# Side-chain swaps in a minibinder against a PaREP1 family protein

The target is a PaREP1 family protein from Vulcanisaeta.

Target sequence: MGPDPISLVNTARRDLQTLVNLVSNYERTKDVTILSNIVKLSLSIYDNAINAFLAVKGIRVKDPEHMSQVAHDFIPSEVASADLRDFLIKCLSQTDCNDDYISARIGELGRLVDYVHSVSTHSAIHRGL

Starting minibinder: MSLREERARLVELYAKVVRLYNTMDPGEEEKELYYSIKRLKDYLSERIDEVLKQIAEEKRRKQ

Co-folded model of the target and the binder:
């Protein structure tokens, strides 16, 4: 049995608060190591949210590389785009991230976490009935 | 291999290792593997930061 979905999403929510502080610090300093930590934490938050979502939906994905694609078949595009994880990887691997794009994509990550939290708590309430 | 190519390779590996680490639910017999994956994740994270600093320093010298 995989990790508890509520635990995963609560970790992601706590990490989002840390992420906000890192973004503020990066905006002040433009330190590339802070930017690196922003992207690394964002990947962790994203993976926790996707893992929680798949667990709540009872979806098993054999190949971890397909988890995002499978999950985004069920997540509304208005919440988060399927390319969010690839953006975070590209941002860290290839070039300086544009500050406006980082802020927008971190906002998108927050919406994803909020969405998964809602789905997870709705599922838990129904089990209580 | 250039610093930028090294960065790209390290980040690609890191993203895969992080995904694996975050999706594992190890039993007692799998704990050694889990900790080995964690050590690899942490190593890649540190190497990425070192390469990023080298790229930033190289950029400063060219100004």
């Amino acid at each position: 049995m995989g990790p508890d979905p509520i635990s995963l999403v609560n970790t992601a929510r706590r990490d989002l608060q840390t992420l906000v502080n890192l973004v503020s610090n990066y905006e002040r300093t433009k330190d590339v190591t802070i930017l690196s930590n922003i992207v690394k934490l964002s990947l962790s938050i994203y993976d926790n949210a996707i893992n929680a979502f798949l667990a709540v939906k009872g979806i098993r994905v054999k190949d971890p590389e397909h988890m995002s694609q499978v999950a985004h078949d069920f997540i509304p595009s208005e919440v988060a785009s399927a390319d969010l994880r690839d953006f975070l990887i590209k941002c860290l691997s290839q070039t300086d991230c544009n500050d406006d794009y980082i802020s927008a994509r971190i906002g998108e990550l927050g919406r994803l976490v909020d969405y998964v939290h809602s789905v997870s708590t709705h599922s838990a309430i129904h089990r209580g009935l | 291999m250039s610093l930028r190519e090294e960065r790209a390779r390290l980040v690609e590996l890191y993203a895969k290792v992080v995904r694996l680490y975050n999706t594992m639910d190890p039993g007692e017999e799998e704990k050694e593997l889990y900790y080995s994956i964690k050590r690899l994740k942490d190593y890649l994270s540190e190497r990425i930061d070192e390469v990023l600093k080298q790229i930033a320093e190289e950029k400063r010298r060219k100004q």

All structures and outcomes here are computed, with each effect judged from a predicted interface rather than measured.

## 1. p.Arg4Lys + p.Ala56Glu

Neither binder residue, Arg4 in helix 1 or Ala56 in helix 2, steadily touches the target. What do lysine and glutamate do there?

Result: Predicted binding is much stronger, and this mutant becomes the running best. Lys4 stays clear, while Glu56 rests against the target's Val32. Its longer side chain probably extends the interface, though the swaps are not tested separately.

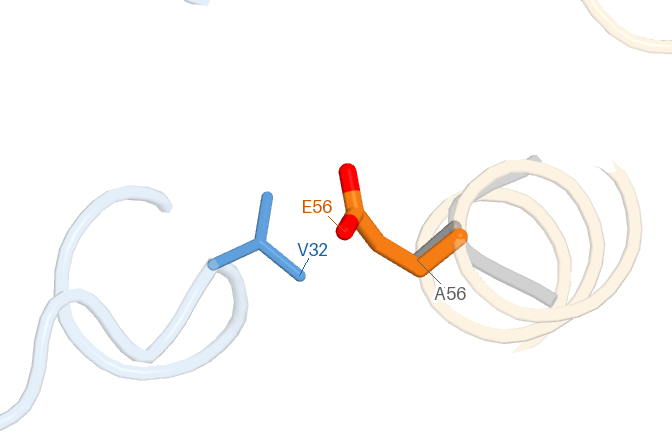
The p.Ala56Glu swap beside target Val32, with the old side chain gray, the new one orange and target residues blue. Dashes in these pictures mark polar contacts in a single prediction; a bond that most other predictions lack is treated as absent in the text.

## 2. p.Arg7Gln + p.Lys16His

In helix 1, Arg7 lies against target Ser93 and Gln94 and hydrogen-bonds to Thr95 and the Ser93 backbone. Lys16 grazes target Glu65. How do shorter polar residues compare?

Result: The pair is predicted to be neutral and is not kept. Gln7 hydrogen-bonds to the target's Leu92 backbone and leans on Thr95, while His16 hydrogen-bonds to Glu65. The new contacts may simply offset the lost ones.

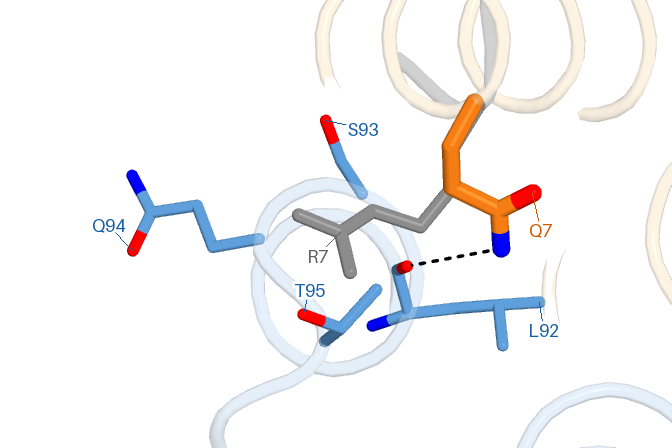
The p.Arg7Gln swap with target Leu92, Ser93, Gln94 and Thr95.

## 3. p.Tyr14Asp + p.Arg19Met

Tyr14, in helix 1, rests on target Lys40 and Leu43. Further along, Arg19 forms a salt bridge with target Asp47, hydrogen-bonds to Ser68 and the Pro64 backbone, and lies against Pro64, Met67 and the like-charged Arg85. What happens with aspartate and methionine?

Result: Computed binding goes down sharply, and the model cannot place the binder reliably. Aspartate lacks the ring's broad surface, and methionine cannot form the salt bridge. Either could be responsible.

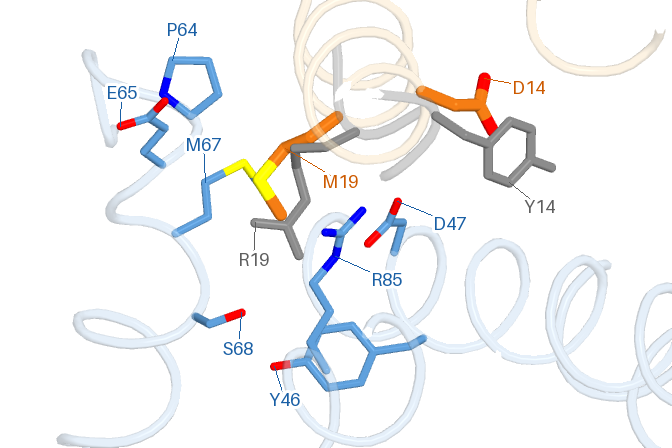
The p.Tyr14Asp and p.Arg19Met swaps, with target residues including Asp47, Pro64 and Ser68.

## 4. p.Arg19His + p.Thr23Ala

Binder Arg19 pairs with target Asp47, and Thr23, a helical turn away, touches target Met67. What if both get shorter?

Result: A large predicted loss follows, with no dependable binding position. Histidine is usually uncharged and probably cannot span arginine's partners, while alanine offers Met67 less surface.

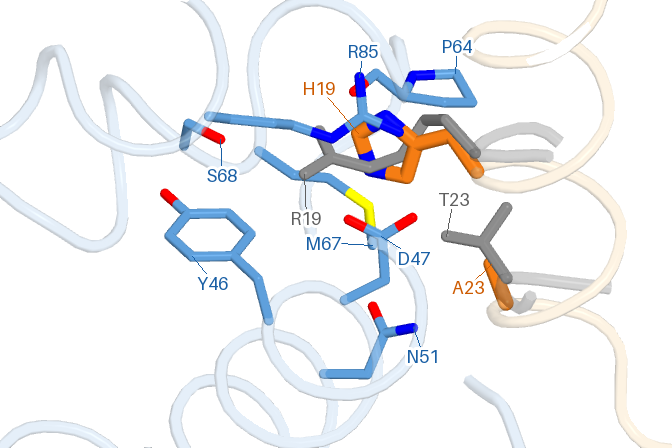
The p.Arg19His and p.Thr23Ala swaps near target Asp47, Pro64 and Met67.

## 5. p.Ala15Leu + p.Glu56Gln

Ala15, in helix 1, touches target Ile89 and hydrogen-bonds through its backbone to Arg85. Binder Glu56 meets target Val32. What comes of enlarging one and neutralizing the other?

Result: Predicted binding is much weaker. Leu15 and Gln56 still touch Ile89 and Val32, but the backbone bond to Arg85 disappears, and binder Arg7 loses its packing on target Ser93 and Gln94. Leucine's bulk may nudge helix 1 out of place, although the lost charge could also matter.

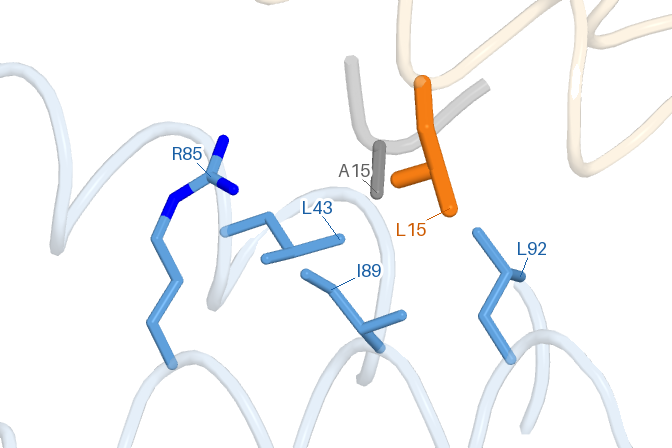
The p.Ala15Leu swap among target Leu43, Arg85, Ile89 and Leu92.

## 6. p.Arg7Leu + p.Ala8Met

Binder Arg7 contacts the target from Ser93 to Thr95, while its neighbor Ala8 only brushes Ser93. How do hydrophobic replacements fare?

Result: The pair is predicted to improve binding and joins the running best. Leu7 and Met8 both settle against target Ser93, and arginine's hydrogen bonds are gone. Exposed hydrogen bonds compete with water, so covering this patch with nonpolar side chains may be worth more.

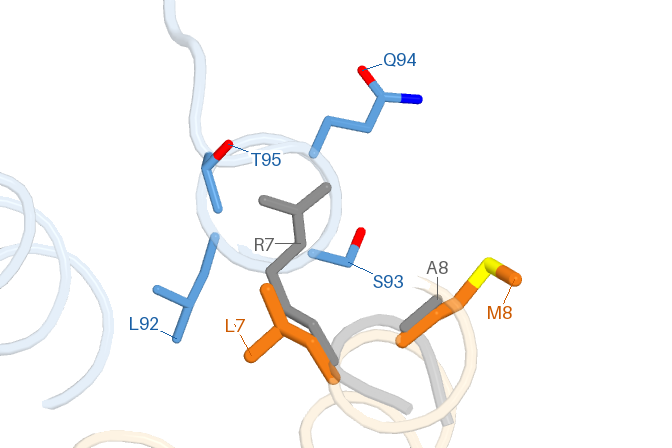
The p.Arg7Leu and p.Ala8Met swaps beside target Leu92 through Thr95.

## 7. p.Leu7Ile + p.Ser45Arg

Binder Leu7 sits on target Ser93. In helix 2, Ser45 hydrogen-bonds to target Lys40 through both backbone and side chain. What do isoleucine and arginine change?

Result: Computed binding falls steeply, and the binder's placement becomes uncertain. Arginine would bring bulk and positive charge next to Lys40, a plausible conflict. Isoleucine, branched close to the backbone, may also fit differently.

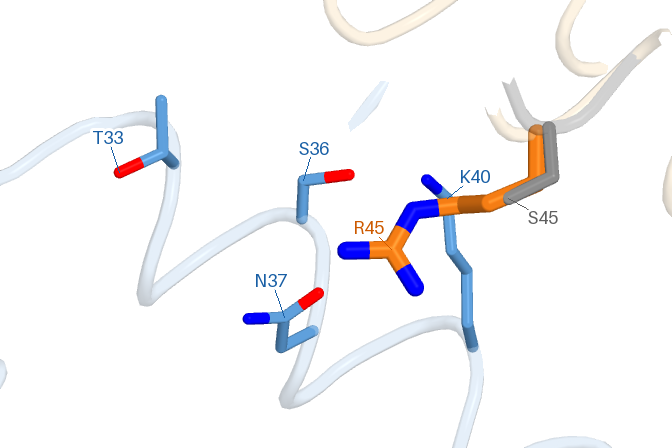
The p.Ser45Arg swap, laid onto the earlier design's pose, near target Ser36, Asn37 and Lys40.

## 8. p.Met8Leu + p.Glu56Arg

The binder's Met8 rests on target Ser93, and its Glu56 on target Val32. What is the effect of a branched side chain at 8 and a reversed charge at 56?

Result: The mutant is predicted to be deleterious. Leu8 only skims Ser93, and Arg56 makes glancing contact with target Lys30, Asp31 and Val32. Looser fits at both sites seem to outweigh new packing elsewhere, such as binder Tyr14 against target Leu92.

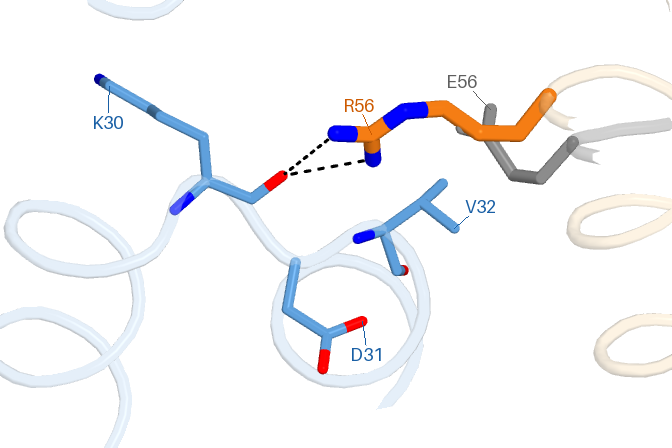
The p.Glu56Arg swap beside target Lys30, Asp31 and Val32.

## 9. p.Val11Leu + p.Arg19Asp

Val11, in helix 1, nestles against target Ile89, Leu92 and Ser93. Binder Arg19 bridges to target Asp47 while lying close to Arg85. How does the interface respond to leucine and aspartate?

Result: Predicted binding drops a long way, leaving no trustworthy pose. Although aspartate could in principle attract Arg85, it would repel Asp47. Leucine may also crowd the space that valine fills.

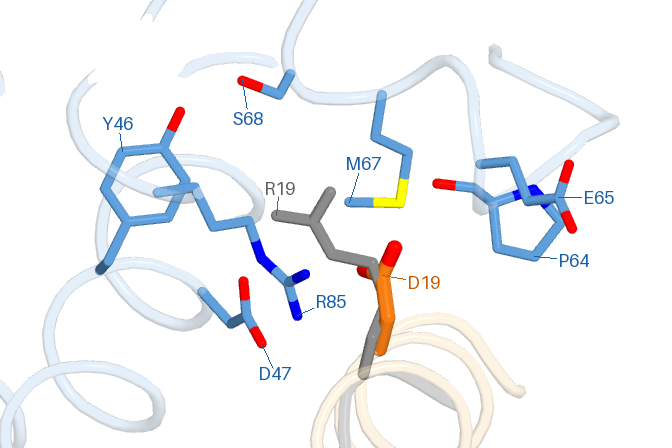
The p.Arg19Asp swap with target residues including Asp47, Ser68 and Arg85.

## 10. p.Ser45Tyr + p.Asp49Val

Binder Ser45 hydrogen-bonds to target Lys40. A turn along helix 2, Asp49 forms a salt bridge with that lysine and hydrogen-bonds to target Ser36. What if they become tyrosine and valine?

Result: The pair is predicted to impair binding severely. Tyr45 hydrogen-bonds to target Ser36 and Asn37 and lies against Lys40, but Val49 hardly reaches the target. Binder Tyr14 and Met8 also lose their packing. Tyrosine's new contacts apparently cannot make up for these losses and the missing salt bridge.

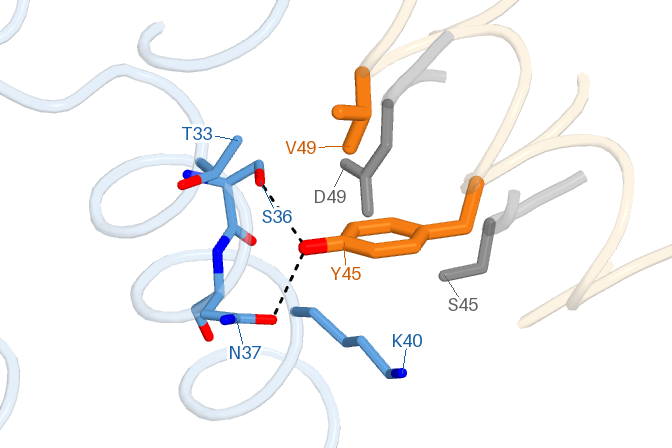
The p.Ser45Tyr and p.Asp49Val swaps near target Thr33, Ser36, Asn37 and Lys40.

## 11. p.Asp25Ser + p.Ser45Gln

Asp25, in the binder's loop, brushes target Met1, Gly2 and Pro3, while binder Ser45 hydrogen-bonds to target Lys40. How do other polar residues behave here?

Result: Computed binding is far weaker. Ser25 keeps the same light contact. Gln45 touches Lys40 without hydrogen-bonding to it, and binder Leu52 leaves target Val32. The clearer changes lie along helix 2, suggesting that polarity alone cannot replace serine's fit.

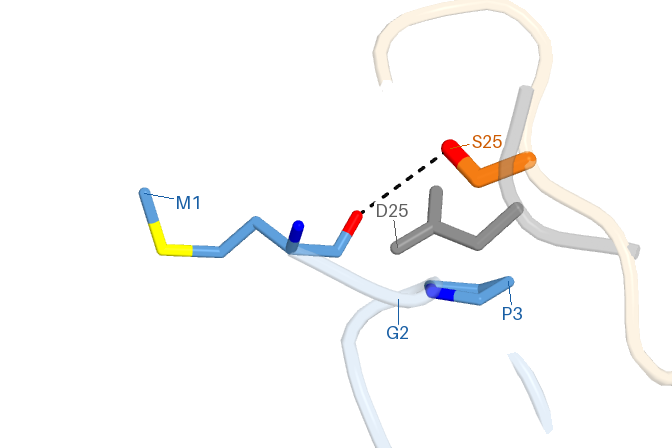
The p.Asp25Ser swap beside target Met1, Gly2 and Pro3.

## 12. p.Ala15Gly + p.Ser45Val

Binder Ala15 sets its methyl group against target Ile89, and Ser45 offers its hydroxyl to target Lys40. What happens with glycine and valine in their places?

Result: This is a large predicted loss. Gly15 retains the backbone bond to target Arg85 but no longer meets Ile89. Val45 touches Lys40 without serine's hydrogen bonds. Both losses could contribute, as could glycine's tendency to loosen helices.

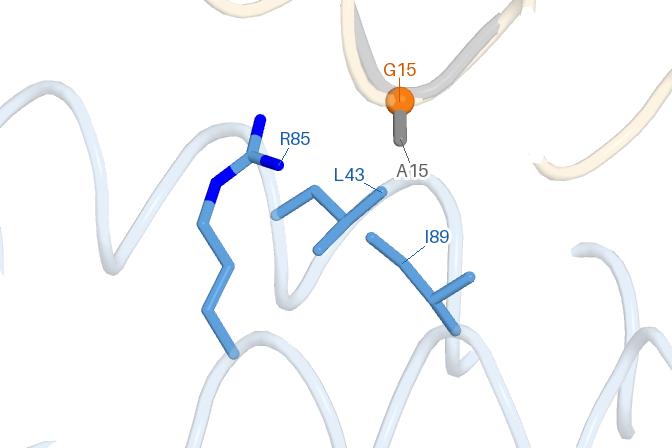
The p.Ala15Gly swap near target Leu43, Arg85 and Ile89.

## 13. p.Val11Asn + p.Lys16Asn

Binder Val11 contacts target Ile89, Leu92 and Ser93, whereas Lys16 only just reaches target Glu65. What does asparagine do at both sites?

Result: Predicted binding weakens greatly, and no reliable arrangement emerges. A polar amide against isoleucine and leucine is the likelier problem, since it would give up water with little in return. Losing the charge near Glu65 may add to the cost.

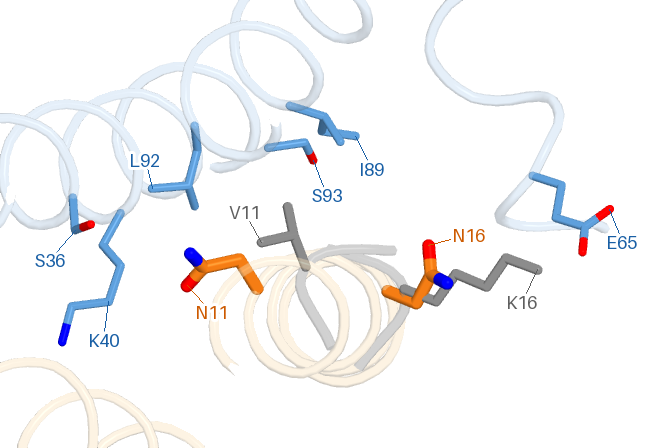
The p.Val11Asn and p.Lys16Asn swaps, with target residues including Glu65, Ile89 and Leu92.

## 14. p.Ala15Pro + p.Arg19Phe

Binder Ala15 meets target Arg85 and Ile89, and Arg19 links target Asp47, Pro64 and Ser68. How do ring-shaped side chains compare?

Result: Computed binding goes down heavily, and the binder shifts. Pro15 now touches target Leu43, Phe19 touches Asn51, and binder Asn22 loses its hydrogen bond to Asp47. Proline probably distorts the helix, while phenylalanine cannot supply arginine's polar bonds.

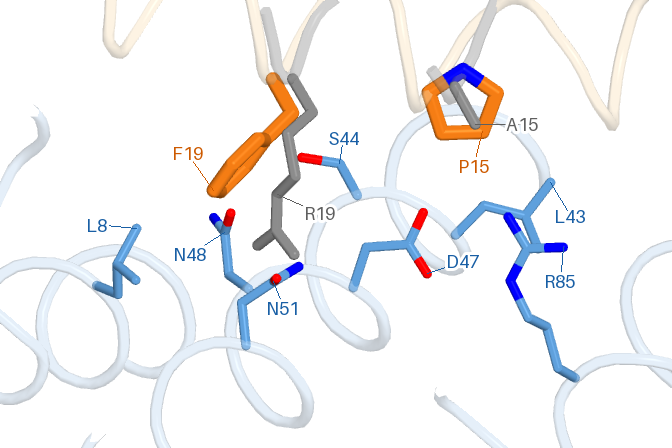
The p.Ala15Pro and p.Arg19Phe swaps, with the old binder laid onto the new pose, near target Leu43, Asp47 and Asn51.

## 15. p.Ala15Phe + p.Arg19Ile

Binder Ala15 sits against target Ile89, while Arg19 combines polar bonds with packing against target Pro64, Met67 and Arg85. What if both become large and hydrophobic?

Result: The mutant is predicted to be strongly deleterious. Phe15 reaches target Val39, Leu43, Leu88 and Ile89, and Ile19 still touches Pro64, Met67 and Arg85. However, the hydrogen bonds at both positions vanish, along with the Asp47 salt bridge. Extra hydrophobic contact seems a poor substitute for them.

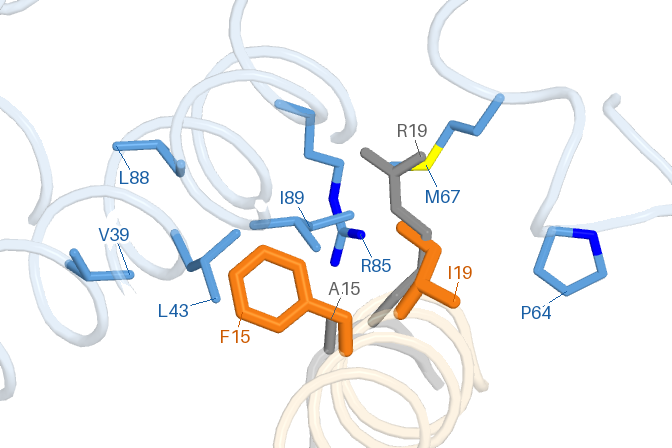
The p.Ala15Phe and p.Arg19Ile swaps among target Val39, Leu43, Pro64, Met67 and Ile89.

## 16. p.Arg9Phe + p.Val18Ala

In helix 1, Arg9 has no lasting target contact, and Val18 lightly touches target Leu43, Asp47 and Arg85. What do phenylalanine and alanine bring?

Result: Predicted binding is stronger, making this mutant the running best. Phe9 stays off the target, and Ala18 only brushes Asp47 and Arg85. Binder Asn22 even loses a backbone hydrogen bond to target Asn51. The contacts do not explain the gain.

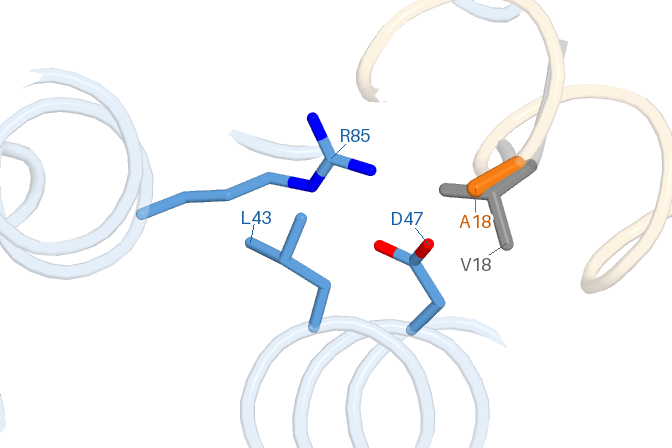
The p.Val18Ala swap near target Leu43, Asp47 and Arg85.

## 17. p.Ala15Leu + p.Thr23Phe

Binder Ala15 contacts target Arg85 and Ile89, and Thr23 now rests on target Asn51 and Met67. What follows when both grow?

Result: Computed binding goes down, and the swaps are dropped. Leu15 lies against target Leu43, Arg85 and Leu88, while Phe23 spreads over Asp47, Asn51, Pro64 and Met67. Binder Glu12 gains a salt bridge to Arg85, but the hydrogen bonds from position 15 to Arg85 and from Arg19 to Pro64 are lost. The added bulk may unseat helix 1.

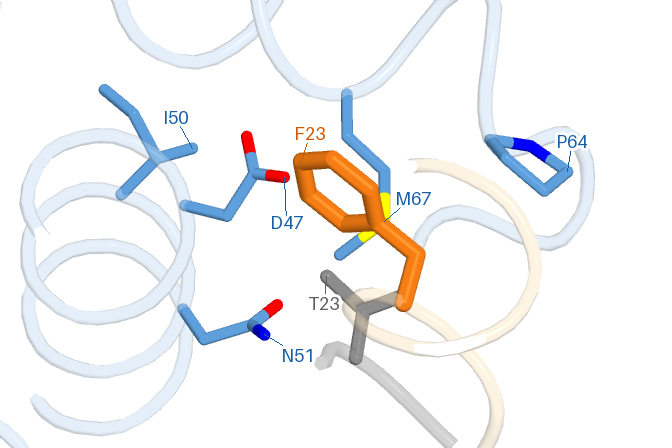
The p.Thr23Phe swap among target Asp47, Ile50, Asn51, Pro64 and Met67.

## What this target wants from a binder

The best design overall is mutant 16, which carries p.Arg4Lys + p.Arg7Leu + p.Ala8Met + p.Arg9Phe + p.Val18Ala + p.Ala56Glu. Its interface is confidently modelled, and its predicted binding is far stronger than the starting design's.

Final sequence: MSLKEELMFLVELYAKVARLYNTMDPGEEEKELYYSIKRLKDYLSERIDEVLKQIEEEKRRKQ

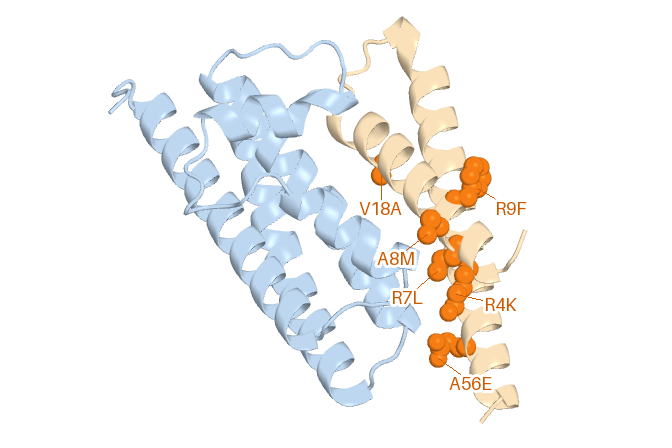
The final complex, with the target pale blue, the binder pale orange and side chains that differ from the start as orange spheres.

Every swap comes with a partner, so preferences at single positions are inferences. In helix 1, the predictions favor a long, positive arginine at 19 to engage target Asp47, Pro64 and Ser68, supported by binder Asn22 and Thr23. They favor compact nonpolar residues, Val11 and Ala15, against target Ile89, and an aromatic Tyr14 over target Lys40 and Leu43.

In helix 2, the predictions favor a small hydroxyl at 45 and an acid at 49, both bonding to target Lys40. The predicted gains arise around these core positions: hydrophobic residues at 7 and 8 near target Ser93, glutamate at 56 beside Val32, and the unexplained pair of Phe9 and Ala18.

The predictions argue against replacing binder Arg19, enlarging Ser45, changing the size of Ala15 or making position 11 polar. Above all, they disfavor trading the central hydrogen bonds and salt bridges for bulkier side chains, even when those touch more of the target.